Biochemist: What surface of the target does this minibinder cover?

Structural biologist: The target is a HEAT repeat domain-containing protein from unclassified Acidobacteriota. The binder covers its N-terminal strands and loops and an adjoining helical face, where hydrophobic side chains lie among arginines. All structures and binding effects here are predictions, with no binder made or assayed.

Biochemist: The target sequence is: MPTFFCPVCWAESQEDSPVCPYCGADIARVLGSKSYSERLAEALAHPEPTTPLRVAHVLGLRKEVAAVPALAARAHETGDIYLCLECLEALVRIGTPEAWEAVASFSSDPRRTVAARATVLLARRRAPFEE

The 66-residue starting binder is: QKSSYLINLFFEGGLPDVSTEEMRFIFSYLSKDELNYLLKRAERKGSREEVIKEIKEALKIVEENQ

The predicted pose of the binder on its target:
């Protein structure tokens, strides 16, 4: 059974309703007020735990340059190590100078797993020169 | 078991430039019931043939893995 979430209050529903039964939001109007890319970046904060992970991956696949600040902020803010690491991978896929600066800032992160991953990612950027 | 919010975004965003790679990733996390729902909605909305094709391919994969 599909579960639907209100983009305003995050309430769950099993019906694809145009109006949120809990907060009254016009869901189609709210979602249509911003681009898909903007809505993806906002969903990095979604309370259903698999959604932010999948969103971060999609932003990386799309090479969404505009999402770099949101990915970096979410990687910094989240207590979920898996989400943090997914955001770093997305930043690497985007690959702009700003994205790499964000990855580099995590090489000194107090979370050991995060700092190690950032260090590995930075090293892989440099490794191809031995050809 | 809960649906990803990504399904809501997919329908409401009207994704003109969603790649095959992106669709395959999104659909890989969906159940058979979710894919069937998505297919029916995509057909009602007149979605691009490429989108409908990728939903059907994802359904084949799920059914083969049962």
């Amino acid at each position: 059974m599909p579960t639907f979430f209100c983009p305003v209050c995050w309430a769950e529903s099993q019906e694809d309703s145009p109006v949120c039964p809990y907060c009254g939001a016009d869901i189609a109007r709210v979602l249509g007020s911003k681009s898909y890319s903007e809505r993806l970046a906002e969903a990095l904060a979604h309370p259903e735990p698999t959604t932010p992970l999948r969103v971060a991956h999609v932003l990386g696949l799309r090479k969404e340059v505009a999402a770099v600040p949101a990915l970096a902020a979410r990687a910094h803010e989240t207590g979920d190590i898996y989400l943090c690491l997914e955001c770093l991978e997305a930043l690497v896929r985007i690959g702009t100078p700003e994205a790499w600066e964000a990855v580099a800032s995590f090489s000194s992160d107090p979370r050991r797993t995060v700092a190690a991953r950032a260090t590995v990612l930075l090293a892989r950027r440099r490794a191809p020169f031995e050809e | 078991q809960k649906s990803s919010y990504l399904i809501n975004l997919f329908f409401e965003g009207g994704l003109p430039d969603v790649s095959t790679e992106e669709m395959r990733f999104i659909f890989s996390y969906l159940s058979k019931d979710e894919l069937n729902y998505l297919l029916k909605r995509a057909e009602r909305k007149g979605s691009r043939e490429e989108v409908i094709k990728e939903i059907k391919e994802a359904l084949k994969i799920v059914e083969e893995n049962q």

What happens with p.Glu22Tyr, in the binder's second helix?

Structural biologist: Glu22 hydrogen-bonds to target Tyr36, touches Val58 and forms a salt bridge with Arg62. The mutation is predicted to weaken binding greatly. The variant cannot be placed reliably, plausibly because the charge pairing is gone.

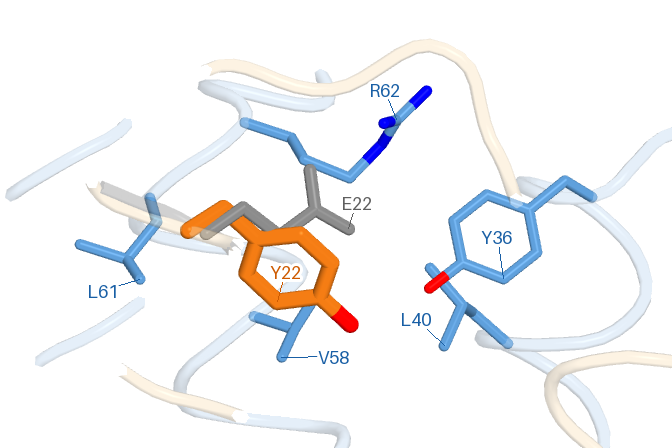
Binder p.Glu22Tyr overlaid on the earlier pose near target Tyr36 and Arg62, with the old side chain gray, the new orange and target residues blue. These views use one predicted model apiece and draw its polar contacts as dashes; the text follows the consensus of the predictions, so the two can differ.

Biochemist: And p.Leu15Val?

Structural biologist: Leu15 lies in a loop, without lasting target contact. The variant scores about level with the start, which remains the running best. Valine makes no lasting contact either.

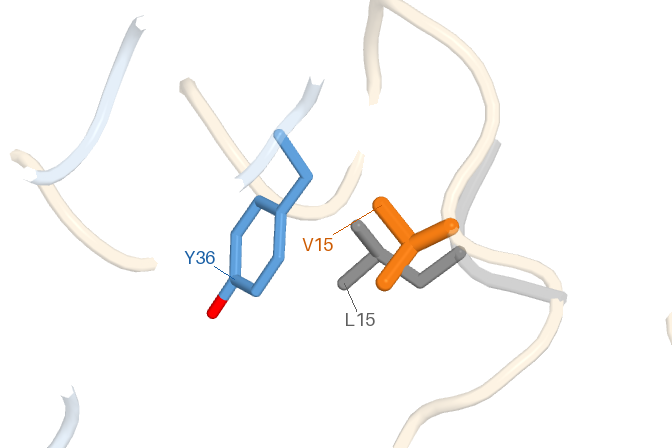
Binder p.Leu15Val with target Tyr36.

Biochemist: What about p.Leu9Glu, in the first helix?

Structural biologist: Leu9 rests against target Tyr36, Arg39 and Leu40. This is a predicted loss. Glutamate pairs with Arg39 but leaves Leu40, suggesting that a salt bridge cannot replace the hydrophobic fit.

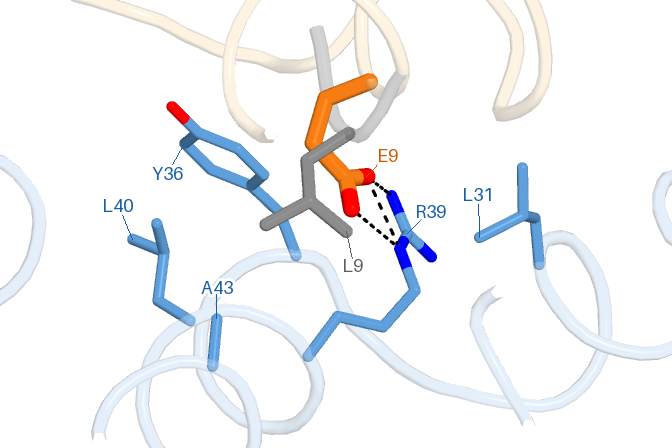
Binder p.Leu9Glu with target Tyr36, Arg39 and Leu40.

Biochemist: How does p.Ser4Asn fare?

Structural biologist: Ser4, in the binder's opening loop, touches target Arg54. The variant scores below the running best. Asparagine keeps that contact, but binder Tyr5 loses target Pro7, so the extra bulk may disturb its neighbor.

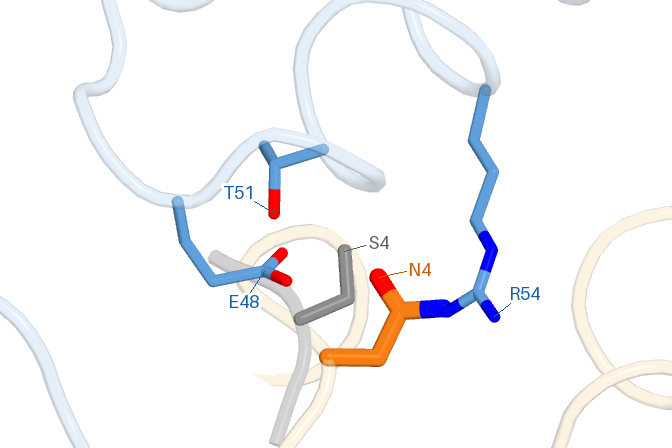
Binder p.Ser4Asn with target Thr51 and Arg54.

Biochemist: What does p.Glu22Asn do?

Structural biologist: It replaces the glutamate that meets target Tyr36, Val58 and Arg62, and gives a far poorer predicted binder. No dependable placement emerges. Both neutral replacements point to a need for glutamate's charge, perhaps also its reach.

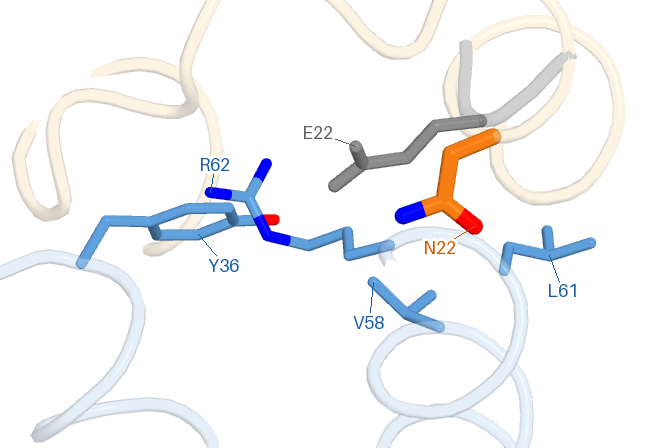
Binder p.Glu22Asn overlaid on the earlier pose near target Tyr36 and Arg62.

Biochemist: And p.Ser3Val, in the opening loop?

Structural biologist: Ser3 lies against target Pro2 and Thr3, hydrogen-bonding to the latter's backbone. The mutation is predicted to be damaging. Valine only grazes target Arg54, probably because it has no hydroxyl to hold the loop in place.

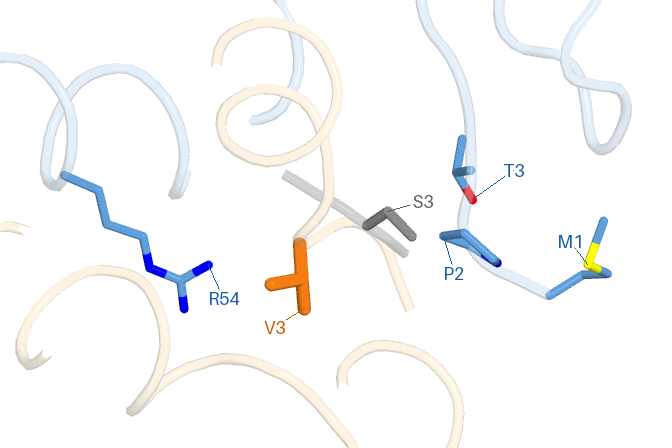
Binder p.Ser3Val with target Pro2, Thr3 and Arg54.

Biochemist: What about p.Ser4Met?

Structural biologist: Replacing the serine beside target Arg54 is predicted to weaken binding. Methionine instead meets target Pro2, Thr3 and Phe4, perhaps because it cannot fit where serine sits.

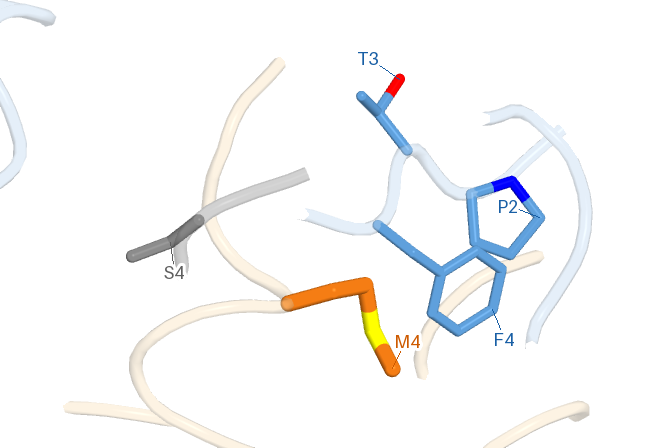
Binder p.Ser4Met near target Pro2, Thr3 and Phe4, with the old binder overlaid on the new pose.

Biochemist: And p.Phe25His, in the second helix?

Structural biologist: Phe25 nestles among target Arg54, His57, Val58 and Leu61. The variant is a poorer predicted binder. Histidine hydrogen-bonds to His57 and keeps Leu61 but loses the other two, suggesting this patch prefers a nonpolar ring.

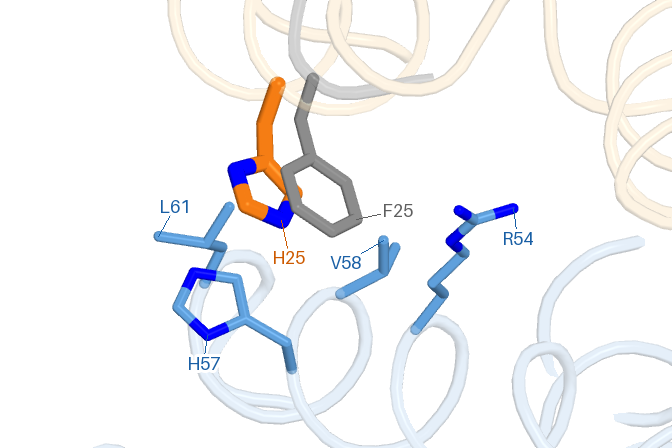
Binder p.Phe25His with target Arg54, His57, Val58 and Leu61.

Biochemist: How does p.Leu9Phe compare?

Structural biologist: Leu9 contacts target Tyr36, Arg39 and Leu40, and the variant scores below the start. Phenylalanine retains only Arg39, so shape seems to matter alongside hydrophobicity.

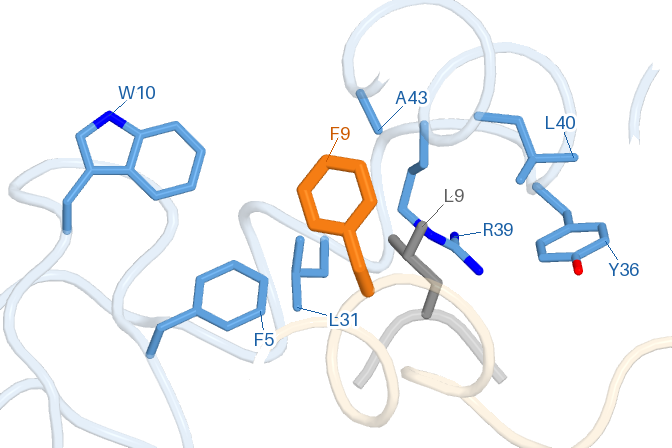
Binder p.Leu9Phe with target Tyr36, Arg39 and Leu40.

Biochemist: What about p.Glu12Tyr?

Structural biologist: Glu12, in the loop after the first helix, touches target Leu31 and sits near the similarly charged Asp16. The mutation is predicted to strengthen binding, making this the running best. Tyrosine hydrogen-bonds to Asp16 and contacts target Ile27 and Leu31, while binder Phe11 gains target Phe4. Less repulsion and more packing probably both help.

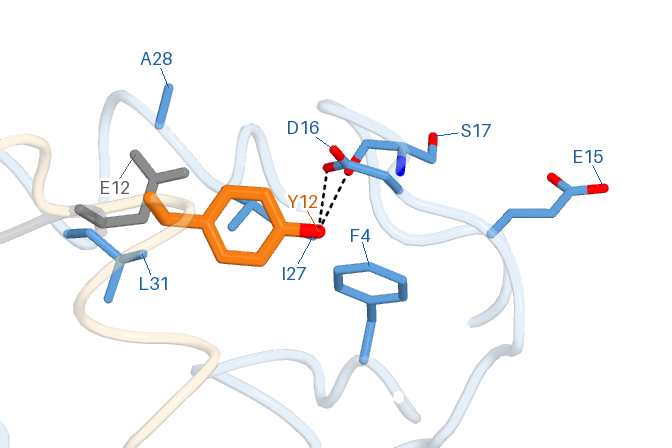
Binder p.Glu12Tyr with target Asp16, Ile27 and Leu31.

Biochemist: On that background, what does p.Leu6Pro do?

Structural biologist: Leu6, in the first helix, only brushes target Leu40, Arg54, Val55 and Val58. The result is a predicted loss. Proline meets target Phe5 and Thr51, the binder shifts, and its Lys2 loses a salt bridge to target Glu12. Proline's constrained backbone may distort the helix.

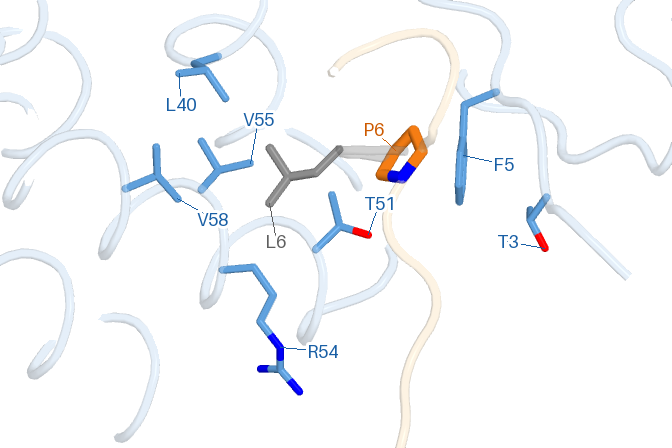
Binder p.Leu6Pro with target Phe5, Thr51 and Arg54.

Biochemist: And p.Phe25Met?

Structural biologist: Phe25 spans target Arg54, His57, Val58 and Leu61. This variant scores far below the running best. Its placement is uncertain; a flexible chain may be unable to substitute for the broad, flat ring.

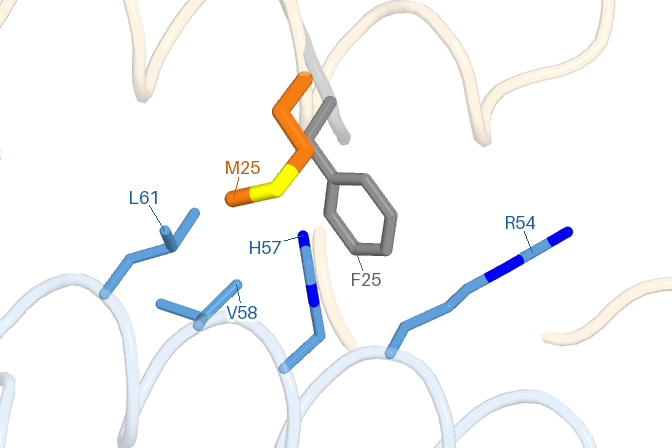
Binder p.Phe25Met with target Arg54, His57, Val58 and Leu61.

Biochemist: What happens with p.Asn8Gln, in the first helix?

Structural biologist: Asn8 touches target Phe4 and hydrogen-bonds to the backbone of Thr3 and Phe5. The mutation is predicted to be tolerated, with no clear gain, and is not kept. Glutamine retains the Phe5 bond and reaches target Leu31 but loses the Thr3 bond, so the changes may cancel.

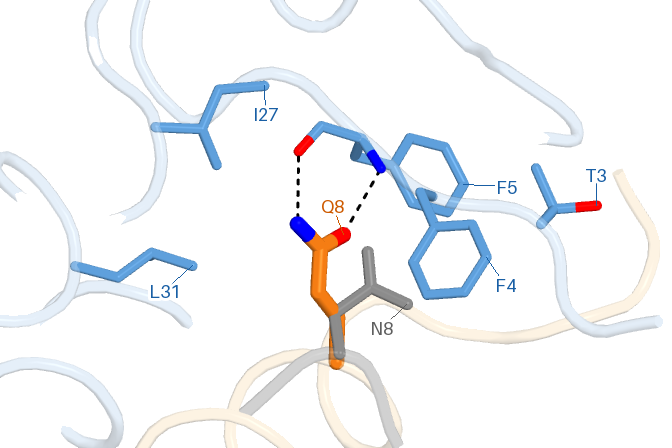
Binder p.Asn8Gln with target Thr3, Phe4, Phe5 and Leu31.

Biochemist: And p.Phe10Leu, in the same helix?

Structural biologist: Phe10 has no persistent target contact. The variant is a better predicted binder and becomes the running best. Leucine merely skims target Tyr36, so the contacts do not explain the gain.

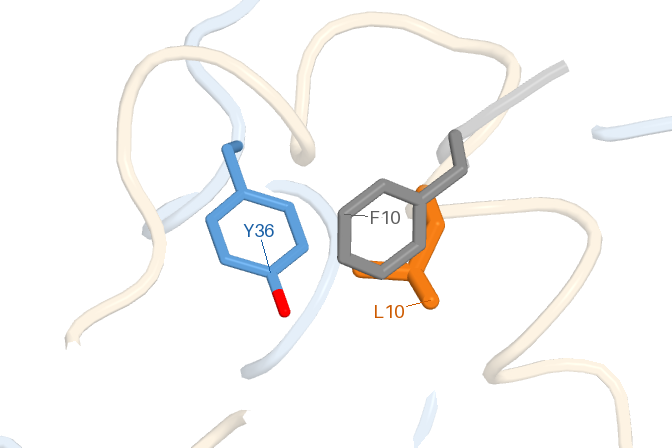
Binder p.Phe10Leu with target Tyr36.

Biochemist: How about p.Ser4Leu?

Structural biologist: In the running best, Ser4 hydrogen-bonds to target Thr51. The predicted loss is large. Leucine lies against target Pro2 and Thr3, while binder Ser3 and Tyr5 lose their hydrogen bonds to Thr3 and Thr51. Again, a larger residue appears to unsettle this loop.

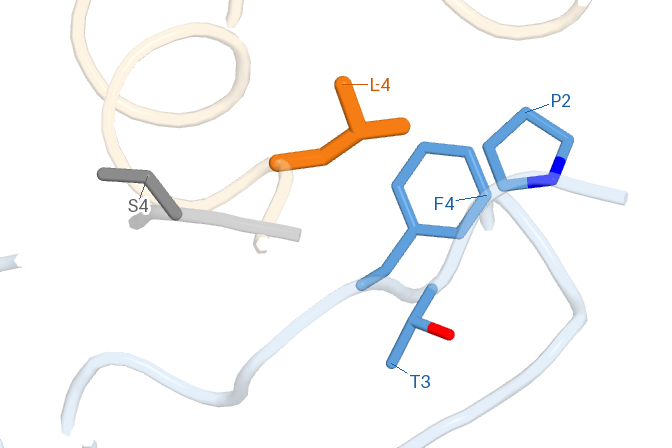
Binder p.Ser4Leu near target Pro2 and Thr3, with the old binder overlaid on the new pose.

Biochemist: What does p.Tyr29His do?

Structural biologist: Tyr29, in the second helix, leans on target Arg54. The mutation is predicted to be advantageous and is carried forward. Histidine touches the same arginine, leaving the reason unclear.

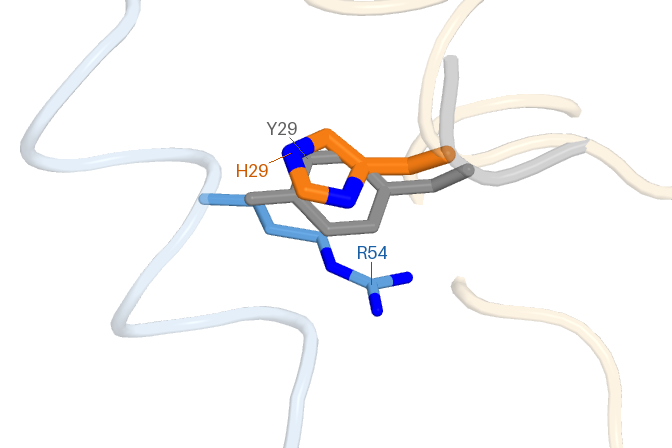
Binder p.Tyr29His with target Arg54.

Biochemist: And p.His29Glu?

Structural biologist: His29 rests against target Arg54, and this replacement is predicted to weaken binding sharply. Glutamate gains a salt bridge and a backbone hydrogen bond with Arg54, but binder Leu6, Ile7 and Asn8 lose contacts with target Arg54, Pro2 and Thr3, respectively. The new pairing may come at the first helix's expense.

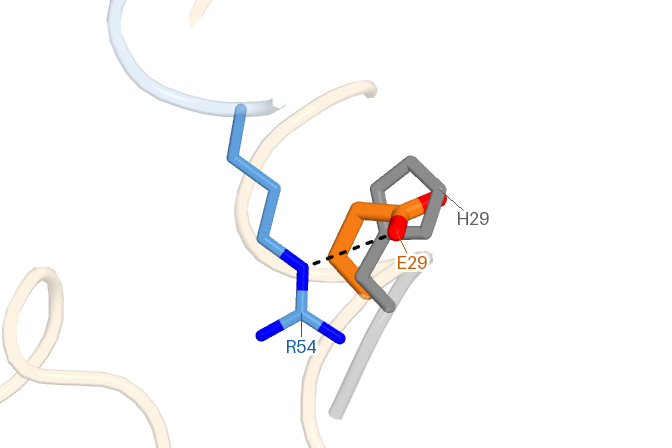
Binder p.His29Glu with target Arg54.

Biochemist: Which design is best overall?

Structural biologist: The one combining p.Phe10Leu, p.Glu12Tyr and p.Tyr29His, a far better predicted binder than the start, with a confidently modelled interface. Its sequence is: QKSSYLINLLFYGGLPDVSTEEMRFIFSHLSKDELNYLLKRAERKGSREEVIKEIKEALKIVEENQ

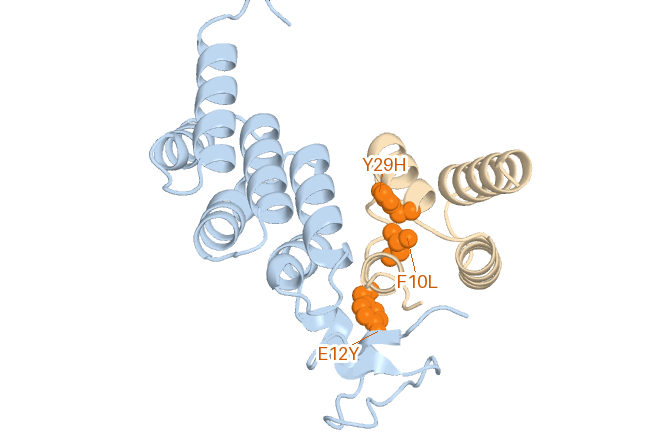
The final complex, with the target pale blue, the binder pale orange and side chains that differ from the start as orange spheres.

Biochemist: So what does this target want from a binder?

Structural biologist: On the helical face, the predictions favor binder Glu22 pairing with target Arg62, a nonpolar ring at binder position 25 over target Val58 and Leu61, and leucine at position 9 against target Tyr36 and Arg39. They also favor small, hydrogen-bonding serines at binder positions 3 and 4, and an amide at 8 to meet the target's backbone. Binder Tyr5 makes broad contacts, though no variant probes it.

Tyrosine is preferred to glutamate at binder position 12; in the final model it touches target Pro7 and Leu31 and bonds to the Phe5 backbone rather than Asp16. Binder Leu10 and His29 are favored for less evident reasons. The predictions argue against bulk at binder position 4, proline at 6, and glutamate at 9 or 29, even though each glutamate gains a salt bridge.